User: How can a nanobody grip a helical surface where glutamates, which are costly to strip of water, lie among nonpolar side chains? The target is a bacterial HTH dtxR-type domain-containing protein.

Target sequence: MNLGKSLEDYLETVLILQNKQGCVRSVDIACHMNFSKPSVCHAVKVLKEKGLLTMDAKGMLYLTATGRECAEKIYERHQFFTEQLVAAGVDEATAEQDACRIEHAISDTSFRKLKEKVGKGQ

Starting nanobody: QVQLVESGGGLVQPGGSLRLSCAASGFTFSMYFMIWVRQAPGKGPEWIAYIGNTYARIRDDSTKGRFTISRDNAKNTLYLQMTSLKPEDTALYYCARSLRLYGGDDYRGPGTQVTVSS

Backbone model:
Amino acid sequence: MNLGKSLEDYLETVLILQNKQGCVRSVDIACHMNFSKPSVCHAVKVLKEKGLLTMDAKGMLYLTATGRECAEKIYERHQFFTEQLVAAGVDEATAEQDACRIEHAISDTSFRKLKEKVGKGQ
Amino acid sequence: QVQLVESGGGLVQPGGSLRLSCAASGFTFSMYFMIWVRQAPGKGPEWIAYIGNTYARIRDDSTKGRFTISRDNAKNTLYLQMTSLKPEDTALYYCARSLRLYGGDDYRGPGTQVTVSS
């Protein structure tokens, strides 16, 4: 599924916050991403409509099975590119920022081939 | 449900060696950077090393030639091999996990005590 950078960033943020604090609300996303509440509310609505998030009666957000798979795929790219950049001598903060941009731009096929080549040593 | 459990600490003489282990459960181990941190009495926490799936870094030249970080994703276990131990290595050693290298860990274990003394 190709959601584009913005929605992928929201899904990844839900994954990160869930691991960090367990329960995730829209205000937590807004604080984490430094976005307005209306912008977060709209993104959450779109992600719910796409079947990637659910919200319970208390307003807590959960990744669906599909949403989790999507978030984990994006995070796998993030970790891979962060590692390659720090291995190349980029400082950790810059590597994290650049990985966040690259992770959305690469196709699944290209990423899989690149990961296979690095795993084989060159 | 997330657990990180350190082991392998103890009392050792200067110049000795220890191998610390951190057993992980309740999460997808390979998805996380894993980190060793130590805290000496009266001091703040000091990260020692981190390891991803393809790259590892040890923070300090004073530990770089003496400490080695590794992981075994099949066993969900993180390791710290320490050699040539010095009294200044005395600390509580704990492992942590993080989805990001920058911005701090999001879970840590209770730690294992390492005491280097004659």
């Amino acid at each position: 599924m190709n959601l584009g950078k913005s929605l992928e960033d929201y899904l990844e943020t839900v994954l990160i916050l869930q691991n960090k604090q367990g329960c995730v609300r829209s205000v937590d996303i807004a604080c984490h991403m430094n976005f307005s509440k209306p912008s977060v509310c709209h993104a959450v609505k779109v992600l719910k409509e796409k079947g990637l998030l659910t919200m319970d009666a208390k307003g807590m957000l959960y990744l669906t099975a599909t949403g989790r798979e999507c978030a984990e795929k994006i995070y796998e790219r993030h970790q891979f590119f962060t590692e390659q950049l720090v291995a190349a001598g980029v400082d950790e903060a810059t590597a994290e920022q650049d990985a966040c941009r690259i992770e959305h731009a690469i196709s699944d096929t290209s990423f899989r081939k690149l990961k296979e080549k690095v795993g084989k040593g060159q | 449900q997330v657990q990180l459990v350190e082991s392998g600490g103890g009392l050792v003489q200067p110049g000795g060696s220890l191998r610390l282990s951190c057993a992980a459960s309740g999460f997808t181990f390979s998805m996380y950077f894993m980190i060793w941190v130590r805290q000496a009495p009266g001091k703040g926490p000091e990260w020692i090393a981190y390891i991803g799936n393809t790259y590892a870094r040890i923070r300090d030249d004073s530990t770089k030639g003496r400490f080695t970080i590794s992981r075994d994703n099949a066993k969900n276990t993180l390791y710290l091999q320490m050699t040539s131990l010095k009294p200044e290595d005395t600390a509580l050693y704990y492992c942590a996990r993080s989805l990001r290298l920058y911005g701090g860990d999001d879970y840590r274990g209770p730690g294992t005590q390492v005491t280097v003394s004659s």

Model: In general, a binder must cover the nonpolar patches while giving buried polar groups new partners. All structures and binding effects here are computed predictions, not experimental measurements. Numbering runs sequentially along each chain rather than following an antibody scheme.

User: The first step is T54L+Y55F in CDR2. T54 hydrogen-bonds to target E83 and Q84, while Y55 rests against target V86 and A87. Can this variant out-bind the start?

Model: No, it is predicted to fall short, so the start stays. No reliable pose emerges, but leucine cannot reproduce threonine's side-chain hydrogen bonds, which may matter.

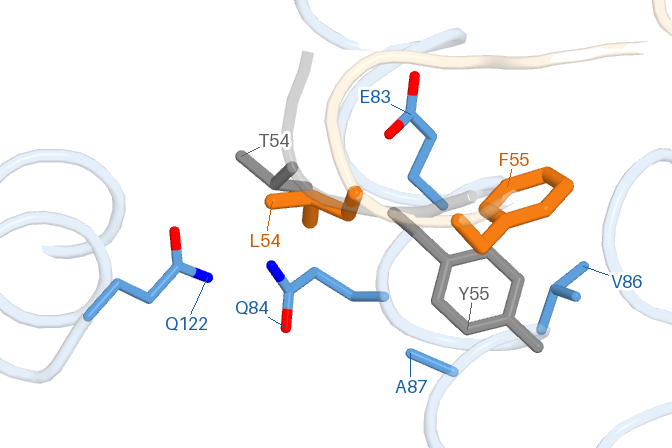
T54L+Y55F near target E83, Q84, V86 and A87, with old side chains gray, new ones orange and target residues blue. In every panel, a dashed line is a polar contact in that particular model; the discussion ignores those that don't recur across predictions.

User: In CDR3, R97 grazes target N19, and R100 forms salt bridges with target E12 and E96. What's the binding verdict on R97L+R100E?

Model: Unfavorable: much weaker predicted binding, with no dependable pose. Placing glutamate among glutamates probably causes repulsion, though R97L may contribute.

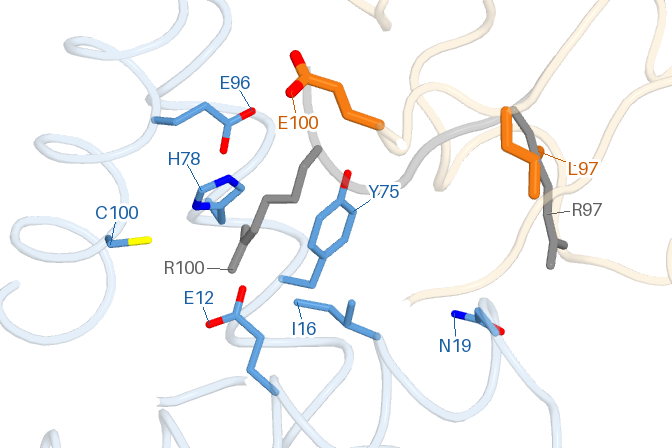
R97L+R100E laid onto the earlier pose, near target E12, N19, H78 and E96.

User: Y102 in CDR3 leans on target A93. Summarise the binding consequence of Y102S.

Model: Enhanced binding is predicted, making this the running best. S102 hydrogen-bonds to target E96 through both backbone and side chain, and binder G103 gains a backbone bond to target K20. A small hydroxyl side chain plausibly lets the loop settle against the carboxylate.

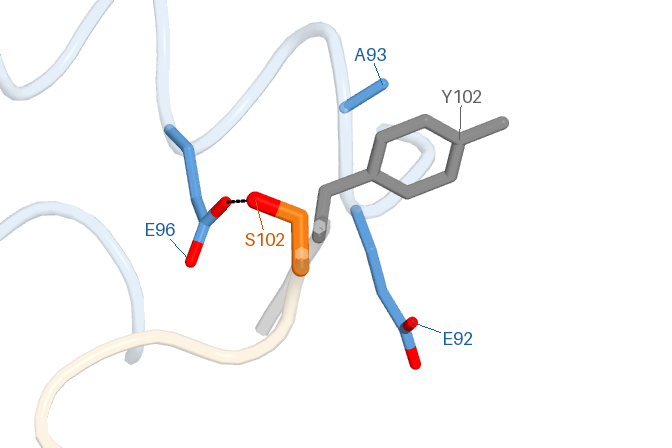
Y102S beside target E92, A93 and E96.

User: Does Y55F alone, at the contact with target V86 and A87, bring about stronger binding?

Model: No; predicted binding roughly matches the running best, and Y55 stays. Phenylalanine keeps that packing and the backbone bond to target E83, so the hydroxyl looks dispensable. That points to T54L as the likelier cost in the first step.

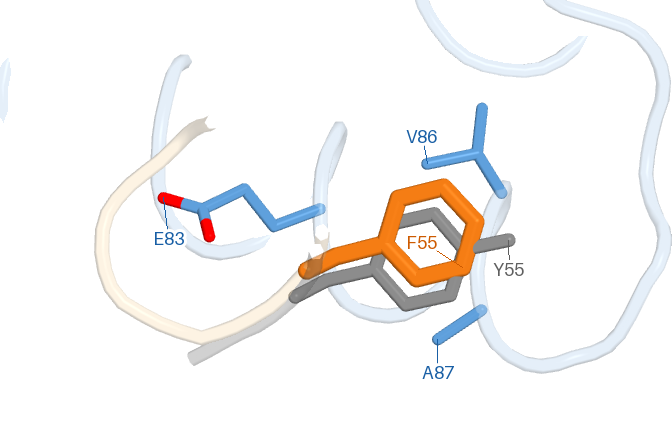
Y55F beside target E83, V86 and A87.

User: F33 in CDR1 lies against target Q79, T82 and E83. L101 in CDR3 touches target E92, and its backbone bonds to target E96. Would you expect F33S+L101Y to destabilise the complex?

Model: Yes, severe destabilisation is predicted, and the pose is uncertain. Lost aromatic packing or crowding by tyrosine could be responsible.

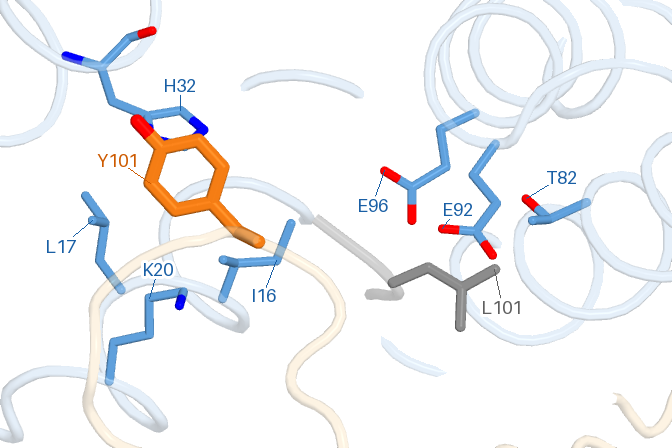
L101Y laid onto the earlier pose, with target I16, K20, T82, E92 and E96.

User: Suppose L101G were present, removing the side chain that touches target E92. Would this be a poorer binder?

Model: Yes, a far poorer one in the prediction, without a trustworthy pose. Glycine gives up packing and may loosen the loop that holds target E96.

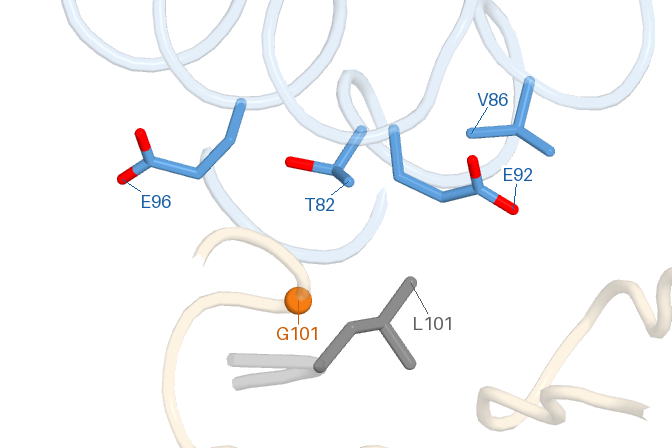
L101G near target T82, V86, E92 and E96.

User: M31 in CDR1 contacts target E72 and Y75. R100 pairs with target E12 and hydrogen-bonds to target H78. Can M31R+R100Y out-bind the running best?

Model: No, it is predicted to fall far short and cannot be placed reliably. Losing methionine's packing or arginine's salt bridge might explain this, but the pair does not separate them.

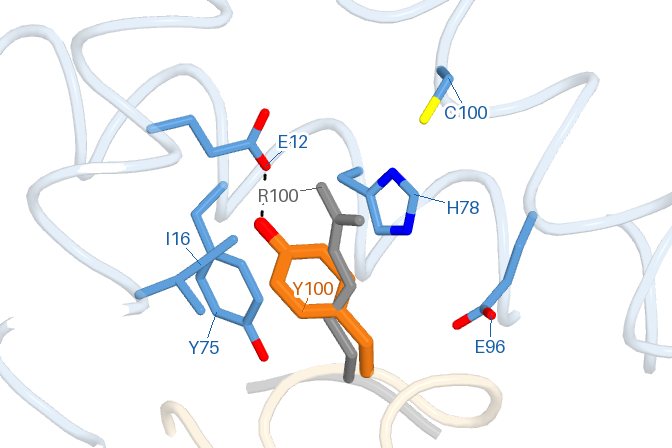
R100Y among target E12, I16, Y75, H78 and E96.

User: Y55 covers target V86 and A87, and L101 meets target E92. What's the verdict on Y55W+L101K?

Model: Unfavorable: far weaker computed binding, with no settled pose. Tryptophan may be too bulky, or lysine may replace leucine poorly despite the nearby acids.

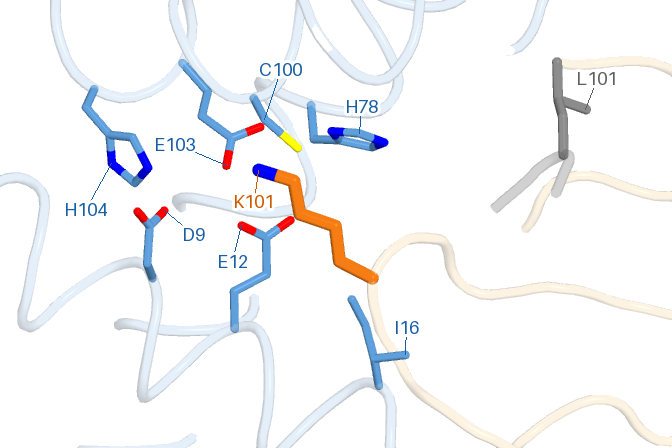
L101K laid onto the earlier pose, with target D9, E12, I16 and H78.

User: G52 in CDR2 only brushes target Q79 and E83. Summarise the consequence of G52N.

Model: Sharply reduced binding is predicted. The pose is unresolved, but this spot may need glycine's small size or backbone freedom.

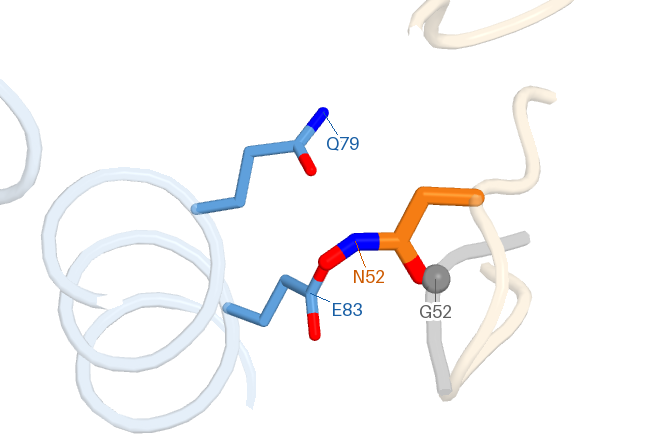
G52N beside target Q79 and E83.

User: Y32 in CDR1 now just skims target N19 and Q79, while the backbone of G103 in CDR3 bonds to target K20. Does Y32S+G103E bring about stronger binding?

Model: Yes, stronger binding is predicted, and both substitutions join Y102S in the running best. E103 forms a salt bridge with target K20 and a hydrogen bond with target H32, while S32 makes little contact. Charge pairing is a plausible reason, though neither substitution is tested alone.

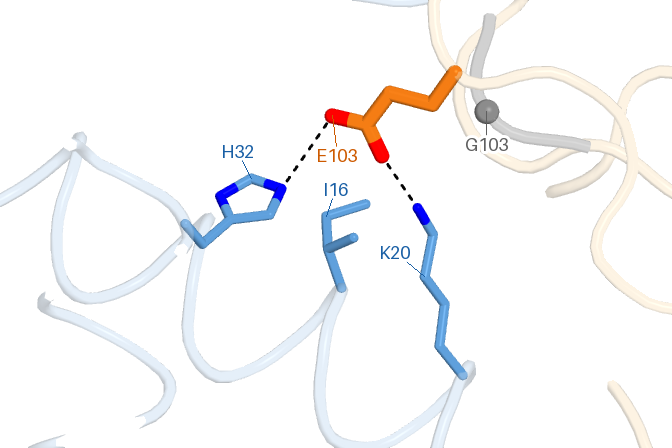
G103E near target I16, K20 and H32.

User: S32 lightly touches target Q79, as G52 does target E83. Would you expect S32H+G52N to destabilise the complex?

Model: Yes, the modelled complex is greatly destabilised and has no clear pose. Given its earlier result, G52N could suffice, leaving histidine's effect unknown.

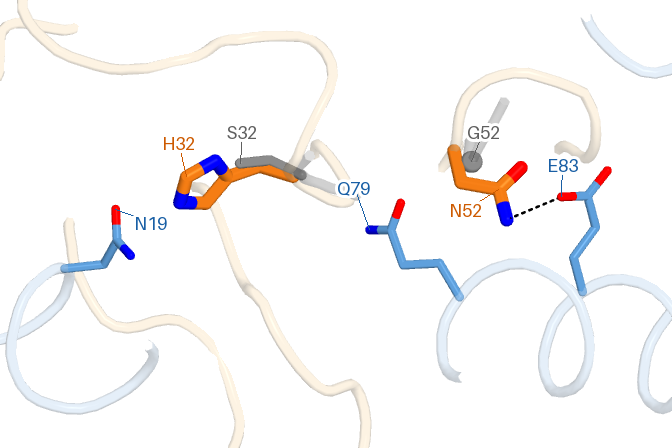
S32H+G52N near target N19, Q79 and E83.

User: Suppose F33R replaced the ring lying on target Q79, T82 and E83. Would this be a poorer binder?

Model: Yes, a much poorer one is predicted. R33 gains a salt bridge to target E83, but the ring's packing disappears, as does binder Y55's backbone bond to that glutamate. An ion pair apparently cannot repay those losses.

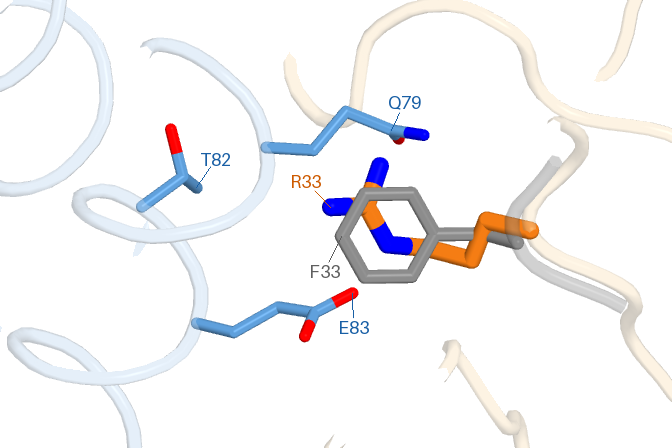
F33R beside target Q79, T82 and E83.

User: G52 scarcely reaches target E83. Can G52Y out-bind the running best?

Model: No, its predicted binding falls short. Y52 packs against target T82 and E83, but binder T54 loses its hydrogen bond to target Q84, suggesting that the ring displaces CDR2.

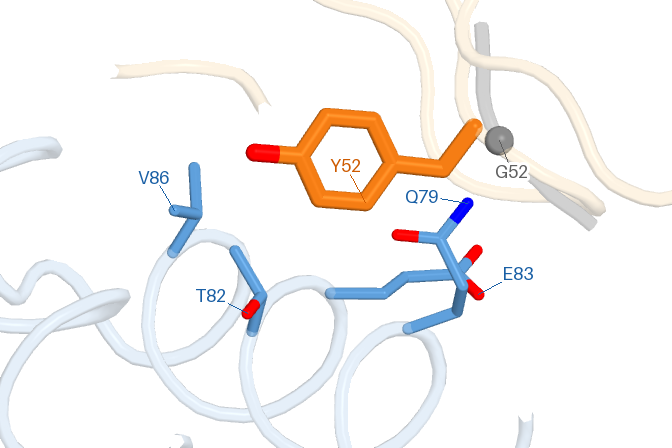
G52Y among target Q79, T82, E83 and V86.

User: L99 in CDR3 touches target N19, and its backbone bonds to target Y75. What's the verdict on L99M?

Model: Favorable: stronger predicted binding, so M99 is carried forward. It keeps those contacts and adds packing against target I16 and Y75, while binder S30 and S32 take over from M31 in making backbone bonds to target Q79. The flexible, unbranched chain probably fits this partly nonpolar patch better.

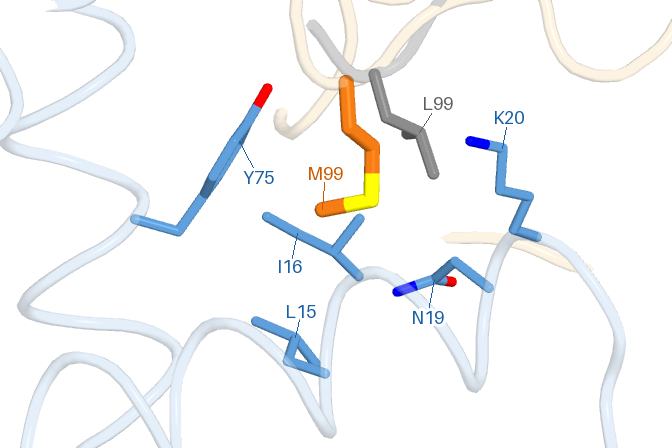
L99M among target L15, I16, N19 and Y75.

User: R100 pairs with target E12 and rests on target I16 and H78, while binder E103 hydrogen-bonds to target H32. Summarise the consequence of R100Y+E103G.

Model: Reduced binding is predicted. Y100 keeps the packing and hydrogen-bonds to target E12, while G103 hardly touches the target. Losing either charged side chain could account for the drop.

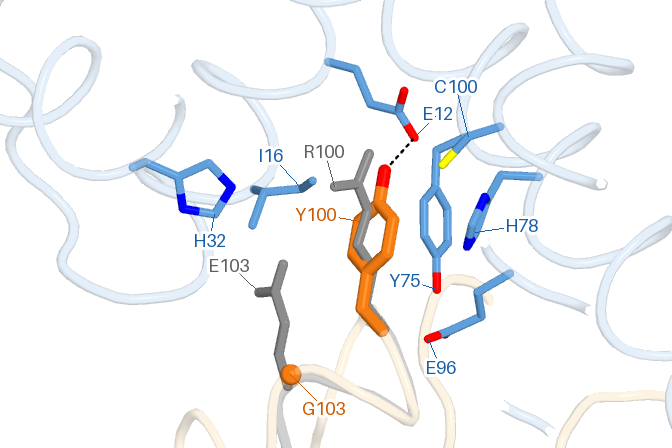
R100Y+E103G near target E12, I16, H32 and H78.

User: G52 still only grazes target Q79 and E83. Does G52N bring about stronger binding with M99 present?

Model: No, predicted binding weakens greatly. N52 contacts target Q79, but binder S30 and S32 lose their backbone bonds to it, so asparagine may disturb CDR1's seating. Size alone seems insufficient as an explanation, since tyrosine costs less on the preceding design.

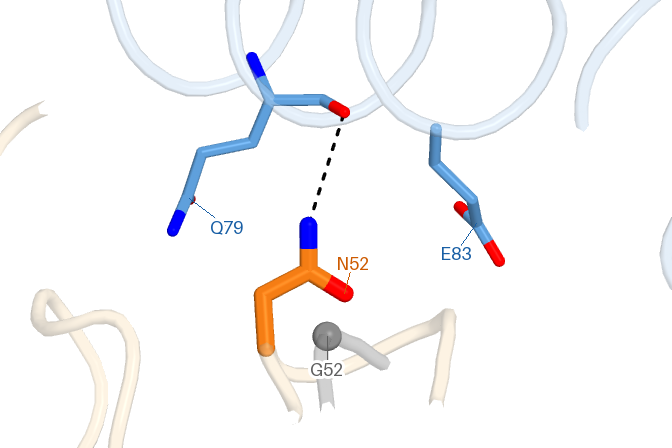
G52N next to target Q79 and E83.

User: M99 lies against target I16, N19 and Y75, and R100 pairs with target E12. Would you expect M99L+R100Y to destabilise the complex?

Model: No, predicted stability stays about the same, and the running best is kept. L99 loses its packing against target Y75, while Y100 contacts that ring and hydrogen-bonds to target E12, perhaps compensating. Arginine thus seems replaceable here, which casts suspicion on M31R and E103G in the earlier pairs without isolating them.

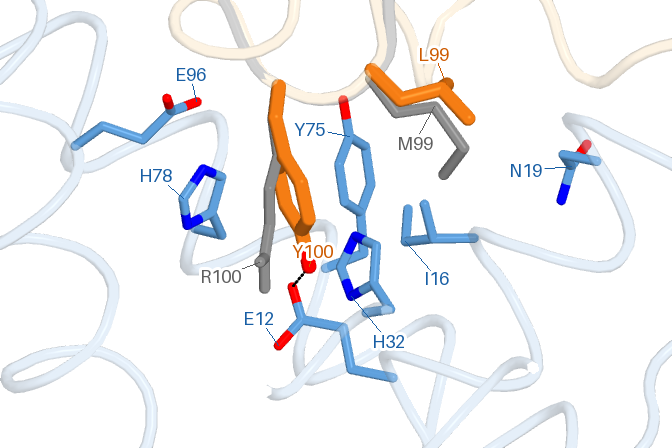
M99L+R100Y among target E12, I16, N19, Y75 and H78.

User: R59 in CDR2 forms a salt bridge with target E92, and L101's backbone bonds to target E96. Suppose R59K+L101K were present. Would this be a poorer binder?

Model: Yes, a far poorer one is predicted, with no credible pose. Both variants containing L101K fare badly, suggesting that lysine is unsuitable there, though each carries a second substitution.

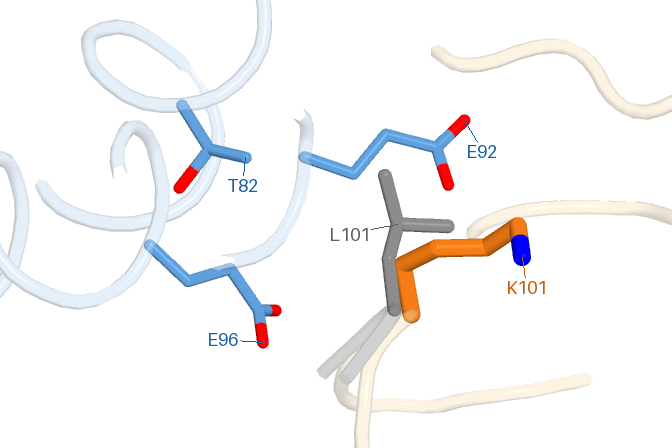
L101K near target T82, E92 and E96.

User: Which design is best overall, and what does this target want?

Model: The design carrying Y32S+L99M+Y102S+G103E is predicted to bind far better than the start, with a confidently modelled interface.

Its sequence: QVQLVESGGGLVQPGGSLRLSCAASGFTFSMSFMIWVRQAPGKGPEWIAYIGNTYARIRDDSTKGRFTISRDNAKNTLYLQMTSLKPEDTALYYCARSMRLSEGDDYRGPGTQVTVSS

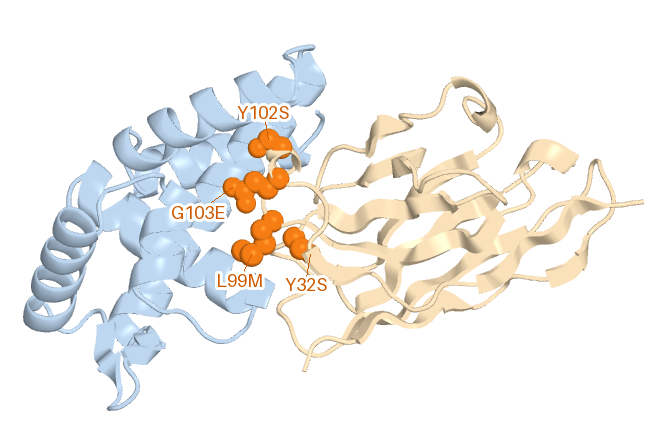
The whole final complex, with the target pale blue, the binder pale orange and side chains differing from the start as orange spheres.

In CDR3, the predictions favor methionine at 99 against target I16 and Y75, leucine at 101, and a small hydrogen-bonding serine at 102 for target E96. Position 100 suits a side chain that both packs and bonds to target E12: arginine, or tyrosine alongside L99. Glutamate at 103, near target K20 and H32, is favored together with serine at 32.

Elsewhere, they favor the ring of F33, glycine at 52, probably threonine at 54 for target E83 and Q84, and tyrosine or phenylalanine at 55 over target V86 and A87. Binder M31 covers target Y75, while binder Y50, R57 and R59 engage target E92.

They disfavor asparagine or tyrosine at 52, glycine at 101 and probably an acid at 100. Although the site is rich in glutamate, every variant that trades a nonpolar side chain for a positive charge is predicted to bind far worse.